# Shaping a Minibinder Against Proteophosphoglycan

The target is a proteophosphoglycan from Pseudomonadota.

Target sequence: MTRSKNNPINAPQAEAPNRLKDLFEAISKQRYPPVHLWEPDLCGEIDMRIKSDGTWHYMGTPINRPEMVRLFSSVLRHDDDGTYLVTPAEKLKITVEDAPFLAISVDVEREGDEQLLVFETHVGDRVIADDEHPIWMSADKDGHKRPYILVRNRLEALIARPVYYELVDFAEALTIDGKEMLGLWSRGSFFVLDEMTRD

Starting binder: MKLFGLDFSEVIYEIFENGDEPLKILAAKILLALLFYYEDEEFMKKFEEIVKKNPELRKKIEKFKKRLKKAKKKQ

Backbone model:
């Protein structure tokens, strides 16, 4: 929370230095297995599906165990031919309906003059939108644009609709190649959401 | 006690107490692969103590451990 209206006499509005320190410490402690280094001999598949709402299903039944979902998500790898759960000894192909992650909240932080958009996924990952974790829009089959953020490697998160509506309040216009674009600043980068001229 | 943002104690107890048998086996195999790769002796000992309490899980885990050792030798 970068700005809030409080009426307590002793409540300073900005606690940005401590929140930034806590944020960077939390992100630095996010360690992921080096699944990209593993070349398992055995390749199989499993009837496991990550639904568009972020829920995981095994054999059509929801996995209602957050710690298991978090463990499974830690070994996800997006290969050219599909998404897998990967170990050094085997990889198991799964089904992903849209994105493997769902971004369920966004916080706005400041580092000096730069806005930082900080997302959290439904499995507890935190990511700052920047050049290495871009935000983009992609059209579905009906032509409706849906927002995504890159979480890590090739694994993306769909940005949940309530989060997207919050983001629109932070959107700014910027002229790019003679066209006025609506987009989001984060960590010195501008991520285009839409063209503001006519469709 | 955290492993990759996971509370190790919570994950192990979920595997042992509450998971469906196929999901329990899968979770245990993934956790074993992580502990084996990072050579975490403390958590490996706790993992093995809990797996001993379930003979069918132990059998599958020991088979998978042999495959992990074989994969390490190929590298």
């Amino acid at each position: 929370m970068t700005r809030s209206k409080n009426n307590p006499i002793n409540a300073p509005q900005a606690e940005a230095p401590n929140r930034l320190k806590d944020l960077f410490e939390a992100i630095s402690k996010q360690r992921y297995p080096p699944v990209h280094l593993w070349e398992p001999d055995l390749c199989g598949e499993i009837d496991m599906r990550i639904k568009s709402d972020g829920t995981w299903h095994y054999m059509g039944t929801p996995i209602n165990r957050p710690e298991m979902v978090r463990l499974f998500s830690s070994v996800l790898r997006h290969d050219d031919d599909g998404t897998y759960l990967v170990t050094p000894a085997e990889k198991l192909k799964i089904t992903v309906e849209d994105a493997p992650f769902l971004a369920i909240s966004v916080d706005v932080e400041r580092e000096g003059d730069e806005q930082l958009l900080v997302f959290e996924t439904h499995v507890g990952d935190r990511v700052i939108a920047d050049d290495e974790h871009p935000i983009w829009m992609s059209a579905d089959k009906d032509g409706h644009k849906r927002p995504y953020i890159l979480v890590r490697n090739r694994l993306e998160a769909l940005i949940a609709r309530p989060v997207y509506y919050e983001l629109v309040d932070f959107a700014e216009a910027l002229t790019i190649d003679g066209k006025e674009m609506l987009g989001l600043w984060s960590r010195g980068s501008f991520f285009v959401l839409d063209e503001m001229t006519r469709d | 006690m955290k492993l990759f943002g996971l509370d190790f104690s919570e994950v192990i107890y979920e595997i042992f107490e509450n998971g469906d048998e196929p999901l329990k086996i899968l979770a245990a195999k993934i956790l074993l692969a992580l502990l084996f790769y990072y050579e975490d002796e403390e958590f490996m000992k706790k993992f093995e103590e809990i797996v001993k309490k379930n003979p069918e899980l132990r059998k599958k885990i020991e088979k998978f451990k042999k495959r992990l050792k074989k994969a390490k030798k190929k590298q």

Every structure and every effect on binding described here is a computational prediction, not a measurement.

## The binder's loops and first helix

The first mutant combines F4Y, Y38L and F64L. Binder F4 lies against target R31, Y32 and P33, binder Y38 grazes that loop, and binder F64 covers target T87, A89 and E90. In simulations, this mutant is predicted to bind less favorably than the start, which remains the best design so far. Y4 keeps its partners, but L64 pulls away and binder R67 loses its salt bridge to target E90, a plausible cost.

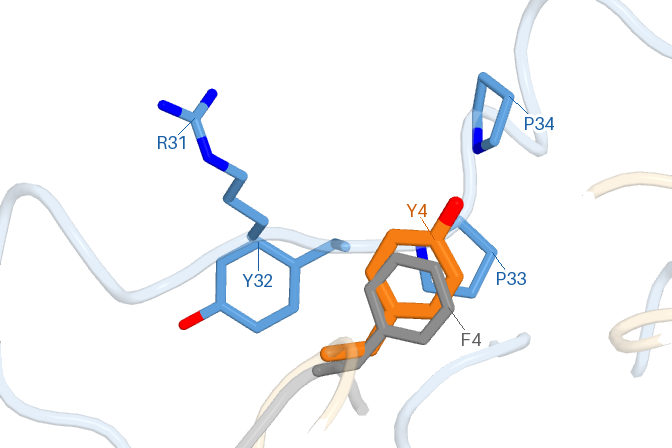
F4Y beside target R31, Y32 and P33, with the old side chain gray, the new one orange and target residues blue. The close-ups each come from a single predicted structure, whose polar contacts are dashed; the description keeps to bonds found in a majority of the models.

I12S and Y13K change helix 1 positions without lasting contacts, while N18E replaces a loop residue hydrogen-bonded to target R65. This mutant is expected to bind about equally well and is not kept. That bond disappears, but binder E14 gains one to target E67, perhaps compensating.

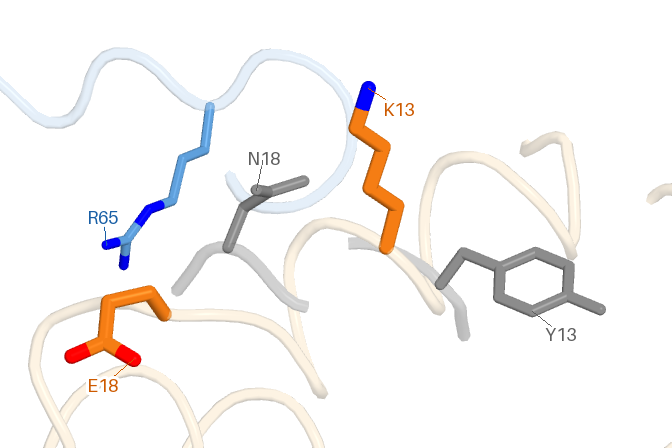
N18E and Y13K, with target R65.

## Helix 2 and the hydrophobic patch

A27E, A33Q and Y38H all fall in helix 2. The alanines rest on target M68 and F72, and on T87, respectively; the tyrosine skims the target's R31–P34 loop. Predicted binding is far less tight. E27 pairs with target R65, Q33 bonds to target T87 and H38 meets target P34, yet the binder shifts. A larger, charged residue at 27 probably suits the nonpolar surface poorly.

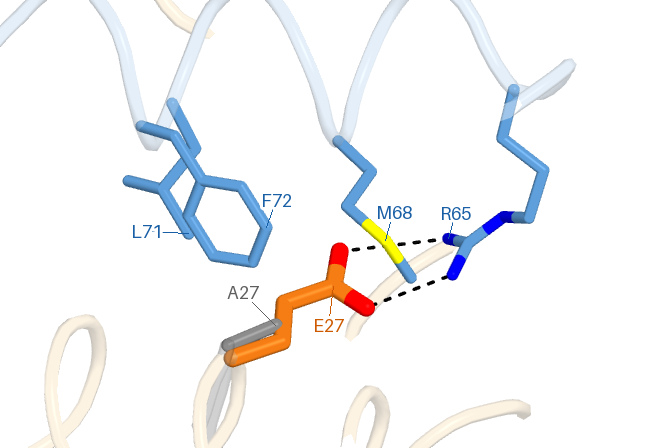
A27E among target R65, M68, L71 and F72.

L26F, Y37M and L68I alter residues touching target F72, P34/W38 and P88/A89, respectively. The prediction is worse binding. F26 reaches additional target residues (I46, L85 and L92), while M37 loses target P34. The ring may be too bulky, though its effect is not isolated.

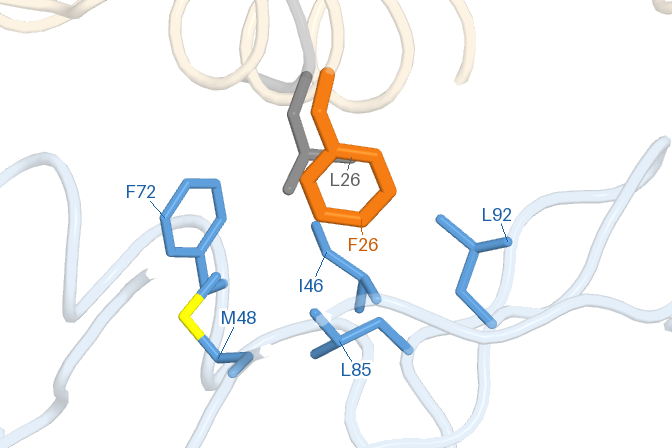
L26F among target I46, F72, L85 and L92.

L31F enlarges a residue grazing target L71, alongside A33Q at target T87 and the peripheral Y38L. Following these swaps, the modelled complex shows roughly unchanged binding, and none is retained. F31 settles on target L71 and Q33 bonds to target T87 and A89, but binder F64 loses both those partners. Tolerance of Q33 here points toward A27E as the earlier problem.

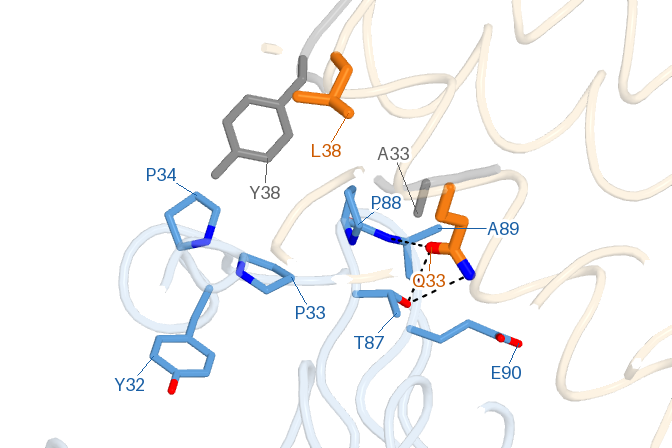
A33Q and Y38L, with target P33, P34, T87 and A89.

## Helices 2 and 4 around target E90

L23I changes a contact with target Y58, I63 and F72; F64R and R67E change neighbors of target A89 and E90. If these swaps are introduced, binding is expected to weaken. I23 keeps its partners and R64 pairs with target E90, but the salt bridges from binder positions 29 and 67 vanish. Reversing the charge at 67 is a likely liability.

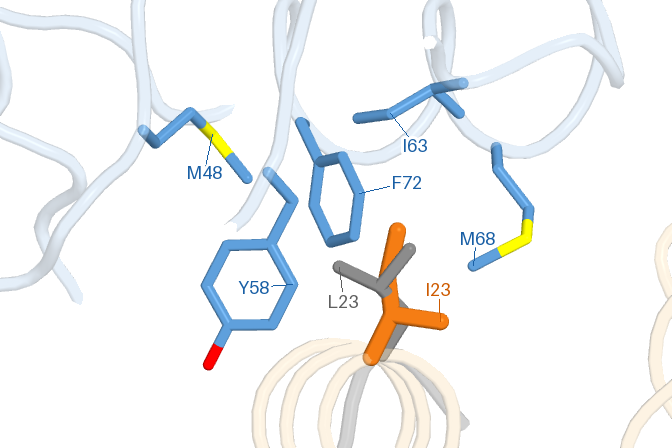
L23I among target Y58, I63, M68 and F72.

L26A shortens the leucine on target F72, R67M replaces the partner of target E90, and L68R puts a charge against target P88 and A89. Computed binding is far less favorable. A26 and R68 make only glancing contact, and M67 retains just target L42. Losing packing in two regions probably adds up.

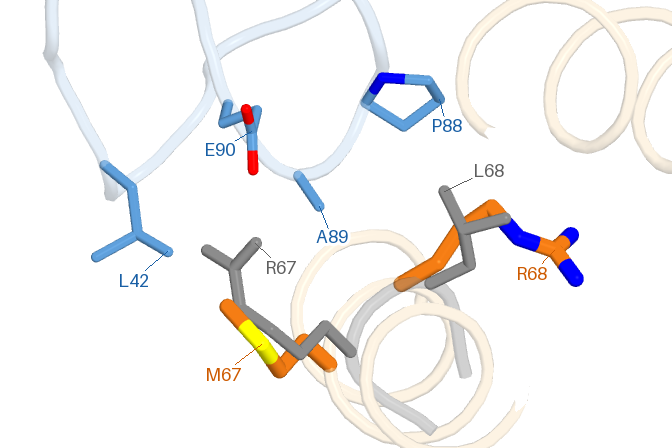
R67M and L68R near target L42, P88, A89 and E90.

L26Q and F64V replace the contacts with target F72 and T87/A89/E90, while K29R alters a salt bridge to target E90. Binding is predicted to be about equal, so the start stays. Q26 meets target I46, R29 preserves the bridge, and V64 scarcely reaches the target. A ring at 64 thus seems dispensable in this combination.

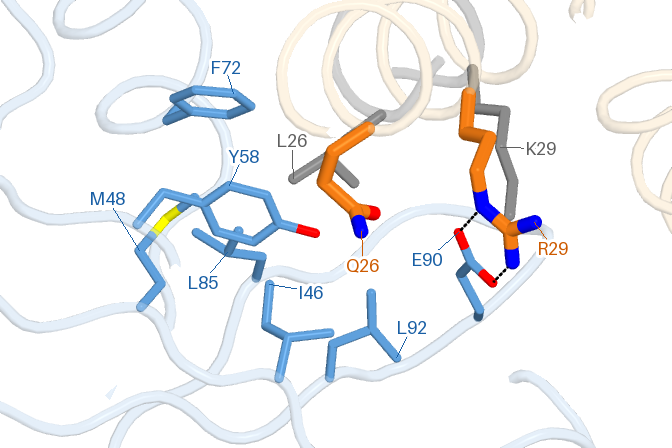
L26Q and K29R near target I46, F72 and E90.

## The rim and center of the interface

F4S removes the ring on target R31–P33, A27S adds a hydroxyl beside target M68 and F72, and F64I removes the ring over target T87. The mutant is computed to bind less tightly. S4 moves to target Q30, S27 loses target M68, and I64 only brushes target E90. Reduced hydrophobic packing is the likely cause.

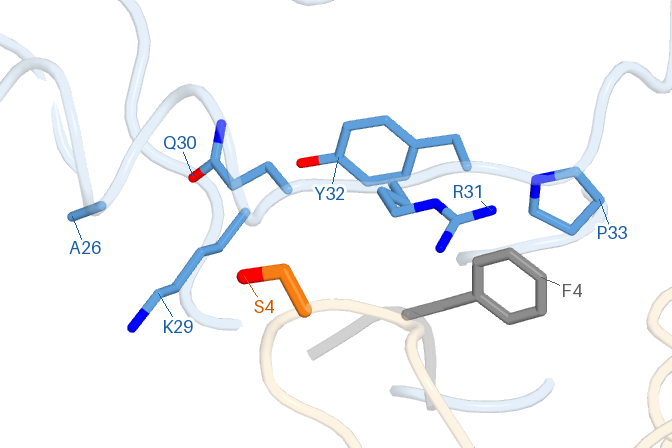
F4S beside target Q30, R31, Y32 and P33.

V11D changes a residue grazing target E67 and L71, Y37S one lying on target P34 and W38, and F64Y the ring over target T87. Here predicted binding is about the same, and nothing carries forward. Y64 hydrogen-bonds to target T87 and E90, possibly offsetting the packing that S37 gives up.

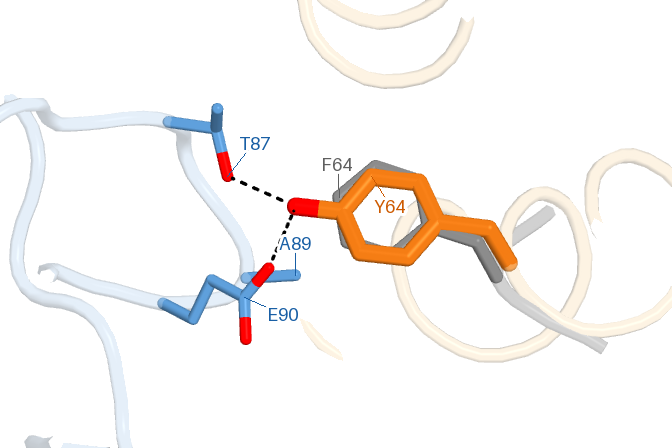
F64Y with target T87, A89 and E90.

L23V and L26V shorten two leucines on target F72, and K29S replaces a partner of target E90. Following these swaps, modelled binding is essentially unchanged, and the start again stays. Both valines touch target Y58 and F72, suggesting that smaller hydrophobic residues suffice. The salt bridge is lost without evident penalty.

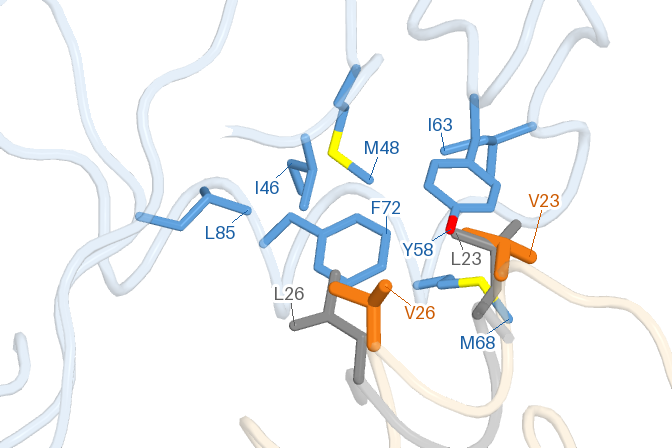
L23V and L26V among target Y58, I63, M68 and F72.

L26I reshapes the contact with target F72, L31F enlarges the residue near target L71, and Y37E replaces the ring on target P34 and W38. If these swaps are introduced, binding is predicted to improve, making this the best design so far. I26 spans target I46, Y58 and F72, F31 rests on target L71, and E37 keeps both partners. Fuller hydrophobic coverage may explain the gain, although no single swap can be credited.

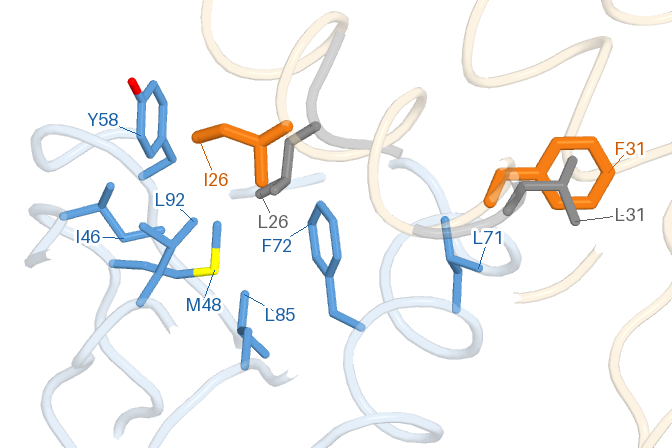
L26I and L31F among target I46, Y58, L71 and F72.

## The loop facing target R65 and Y58

On this new background come S9E, at a position without steady contact, N18E, at a backbone hydrogen bond with target R65, and P22G, against target Y58. In simulations the mutant is predicted to bind more favorably, and it becomes the best design so far. E9 stays free, E18 keeps the bond, and G22 nearly loses contact. These contacts do not explain the gain.

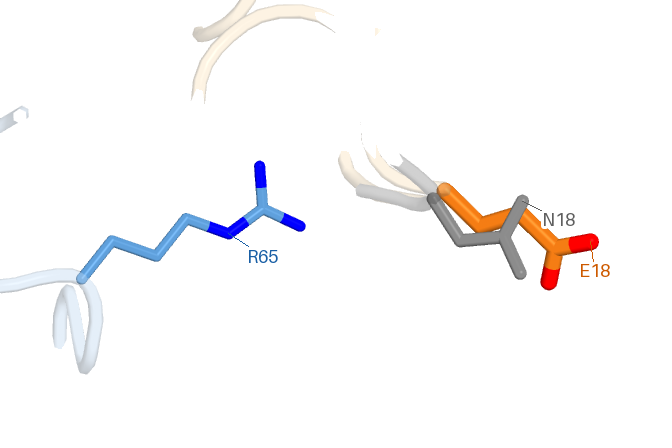
N18E beside target R65.

E17D shortens a residue salt-bridged to target R65, D20E lengthens one on target Y58, and Y38N replaces the ring skimming target Y32–P34. This mutant is expected to bind far worse. D17 keeps the bridge, while E20 and N38 drift from their partners. Such modest changes leave the size of the loss unexplained.

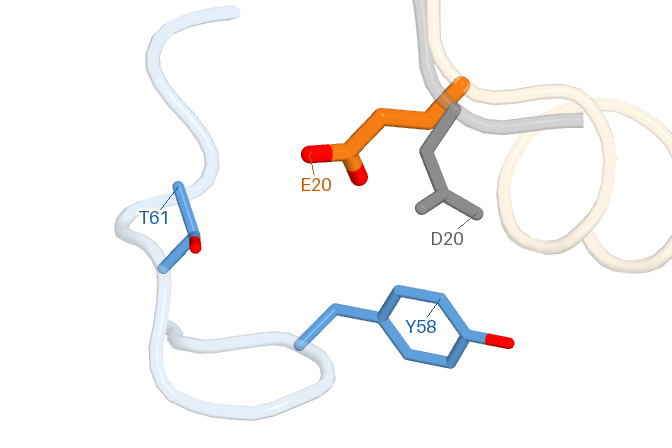
D20E near target Y58 and T61.

## Packing around target T87 and P88

F64Y adds a hydroxyl near target T87, while L68A and A71N change two residues resting on target P88. Computed binding is much less tight than for the best design so far. Y64 and N71 hydrogen-bond to target T87 and P88, but A68 loses its packing. Since Y64 is tolerated in an earlier mutant, lost nonpolar cover over target P88 is the likelier cause.

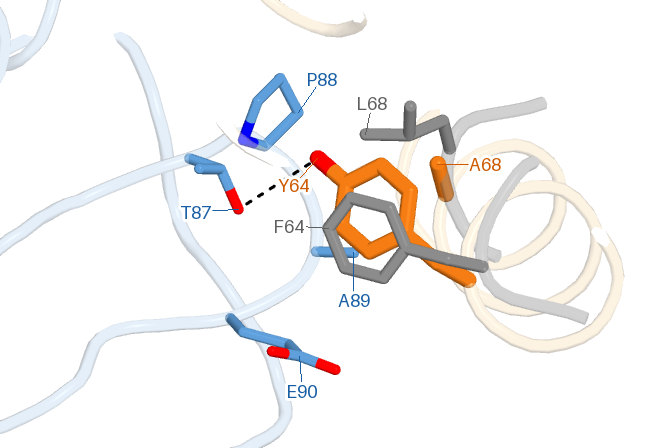
F64Y and L68A with target T87, P88, A89 and E90.

E18D shortens a partner of target R65, I30F enlarges a residue on target L71, F72, V75 and L85, and L68V trims the contact with target P88. Predicted binding comes out about the same, and the swaps are set aside. D18 loses its hydrogen bond, F30 trades target L71 and F72 for V86, T87 and L92, and V68 holds its contact. Gains and losses seem to balance.

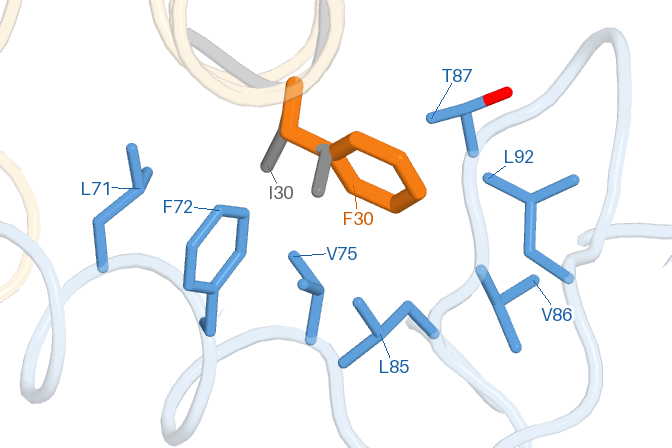
I30F among target L71, F72, V75, L85 and L92.

## Helix 1 and its flanking loops

D7P replaces a residue bonded to target E67, E14W one hydrogen-bonded along target R65–M68, and E37Y restores tyrosine on target P34 and W38. Following these swaps, the modelled complex shows impaired binding. Y37 keeps its partners and W14 lies on target R65 and M68, but the hydrogen bonds from positions 7 and 14 are gone, probably at a cost.

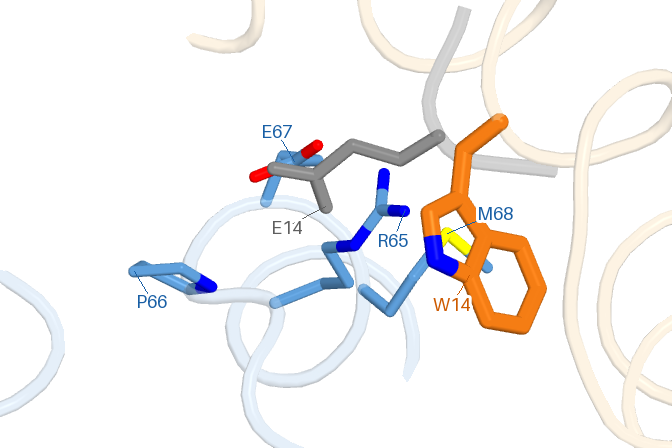
E14W beside target R65, P66, E67 and M68.

I15E and G19W change residues that brush target R65, and D20T changes the contact with target Y58. If they are introduced, binding is expected to weaken. W19 gains packing against target R65 and M68, but E15 and T20 fall away, and binder D7 loses its bond to target E67. The large ring or the new charge may disturb the seating of helix 1.

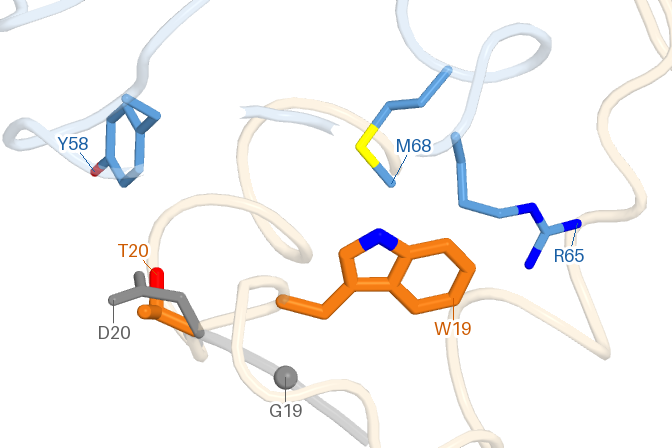
G19W and D20T near target Y58, R65 and M68.

## The interface as a whole

The best design overall carries S9E, N18E, P22G, L26I, L31F and Y37E. Its interface is confidently modelled, and it is predicted to bind better than the start.

Final sequence: MKLFGLDFEEVIYEIFEEGDEGLKIIAAKIFLALLFEYEDEEFMKKFEEIVKKNPELRKKIEKFKKRLKKAKKKQ

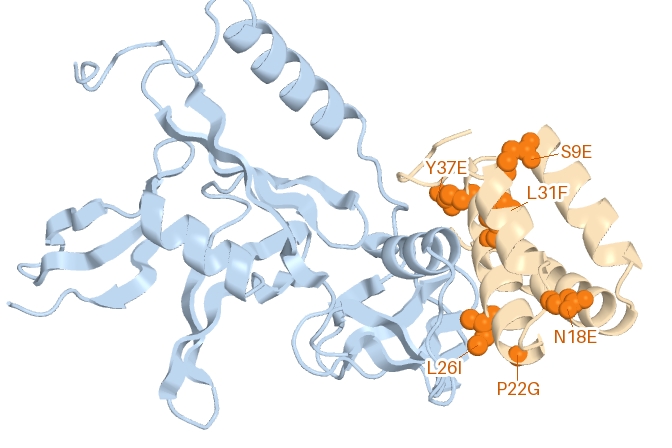
The final complex, with the target pale blue, the binder pale orange and side chains that differ from the start as orange spheres.

The predictions favor a nonpolar face on binder helix 2 over target Y58, M68, L71 and F72: aliphatic residues at 23 and 26, a small alanine at 27, and larger hydrophobic residues at 30 and 31. Around it, they favor keeping binder F4 on target R31–P33, the hydrogen bonds of binder D7 and E14 near target E67, and binder D20 beside target Y58. On helix 4, binder 68 and 71 appear best kept nonpolar against target P88, while position 64 tolerates some variety.

The predictions disfavor mutants that put charge at binder 27 or 68, reverse it at 67, or cut 26 or 68 down to alanine. Because the swaps come in groups, each preference is an inference. Across them, added hydrogen bonds or contacts do not by themselves ensure better predicted binding.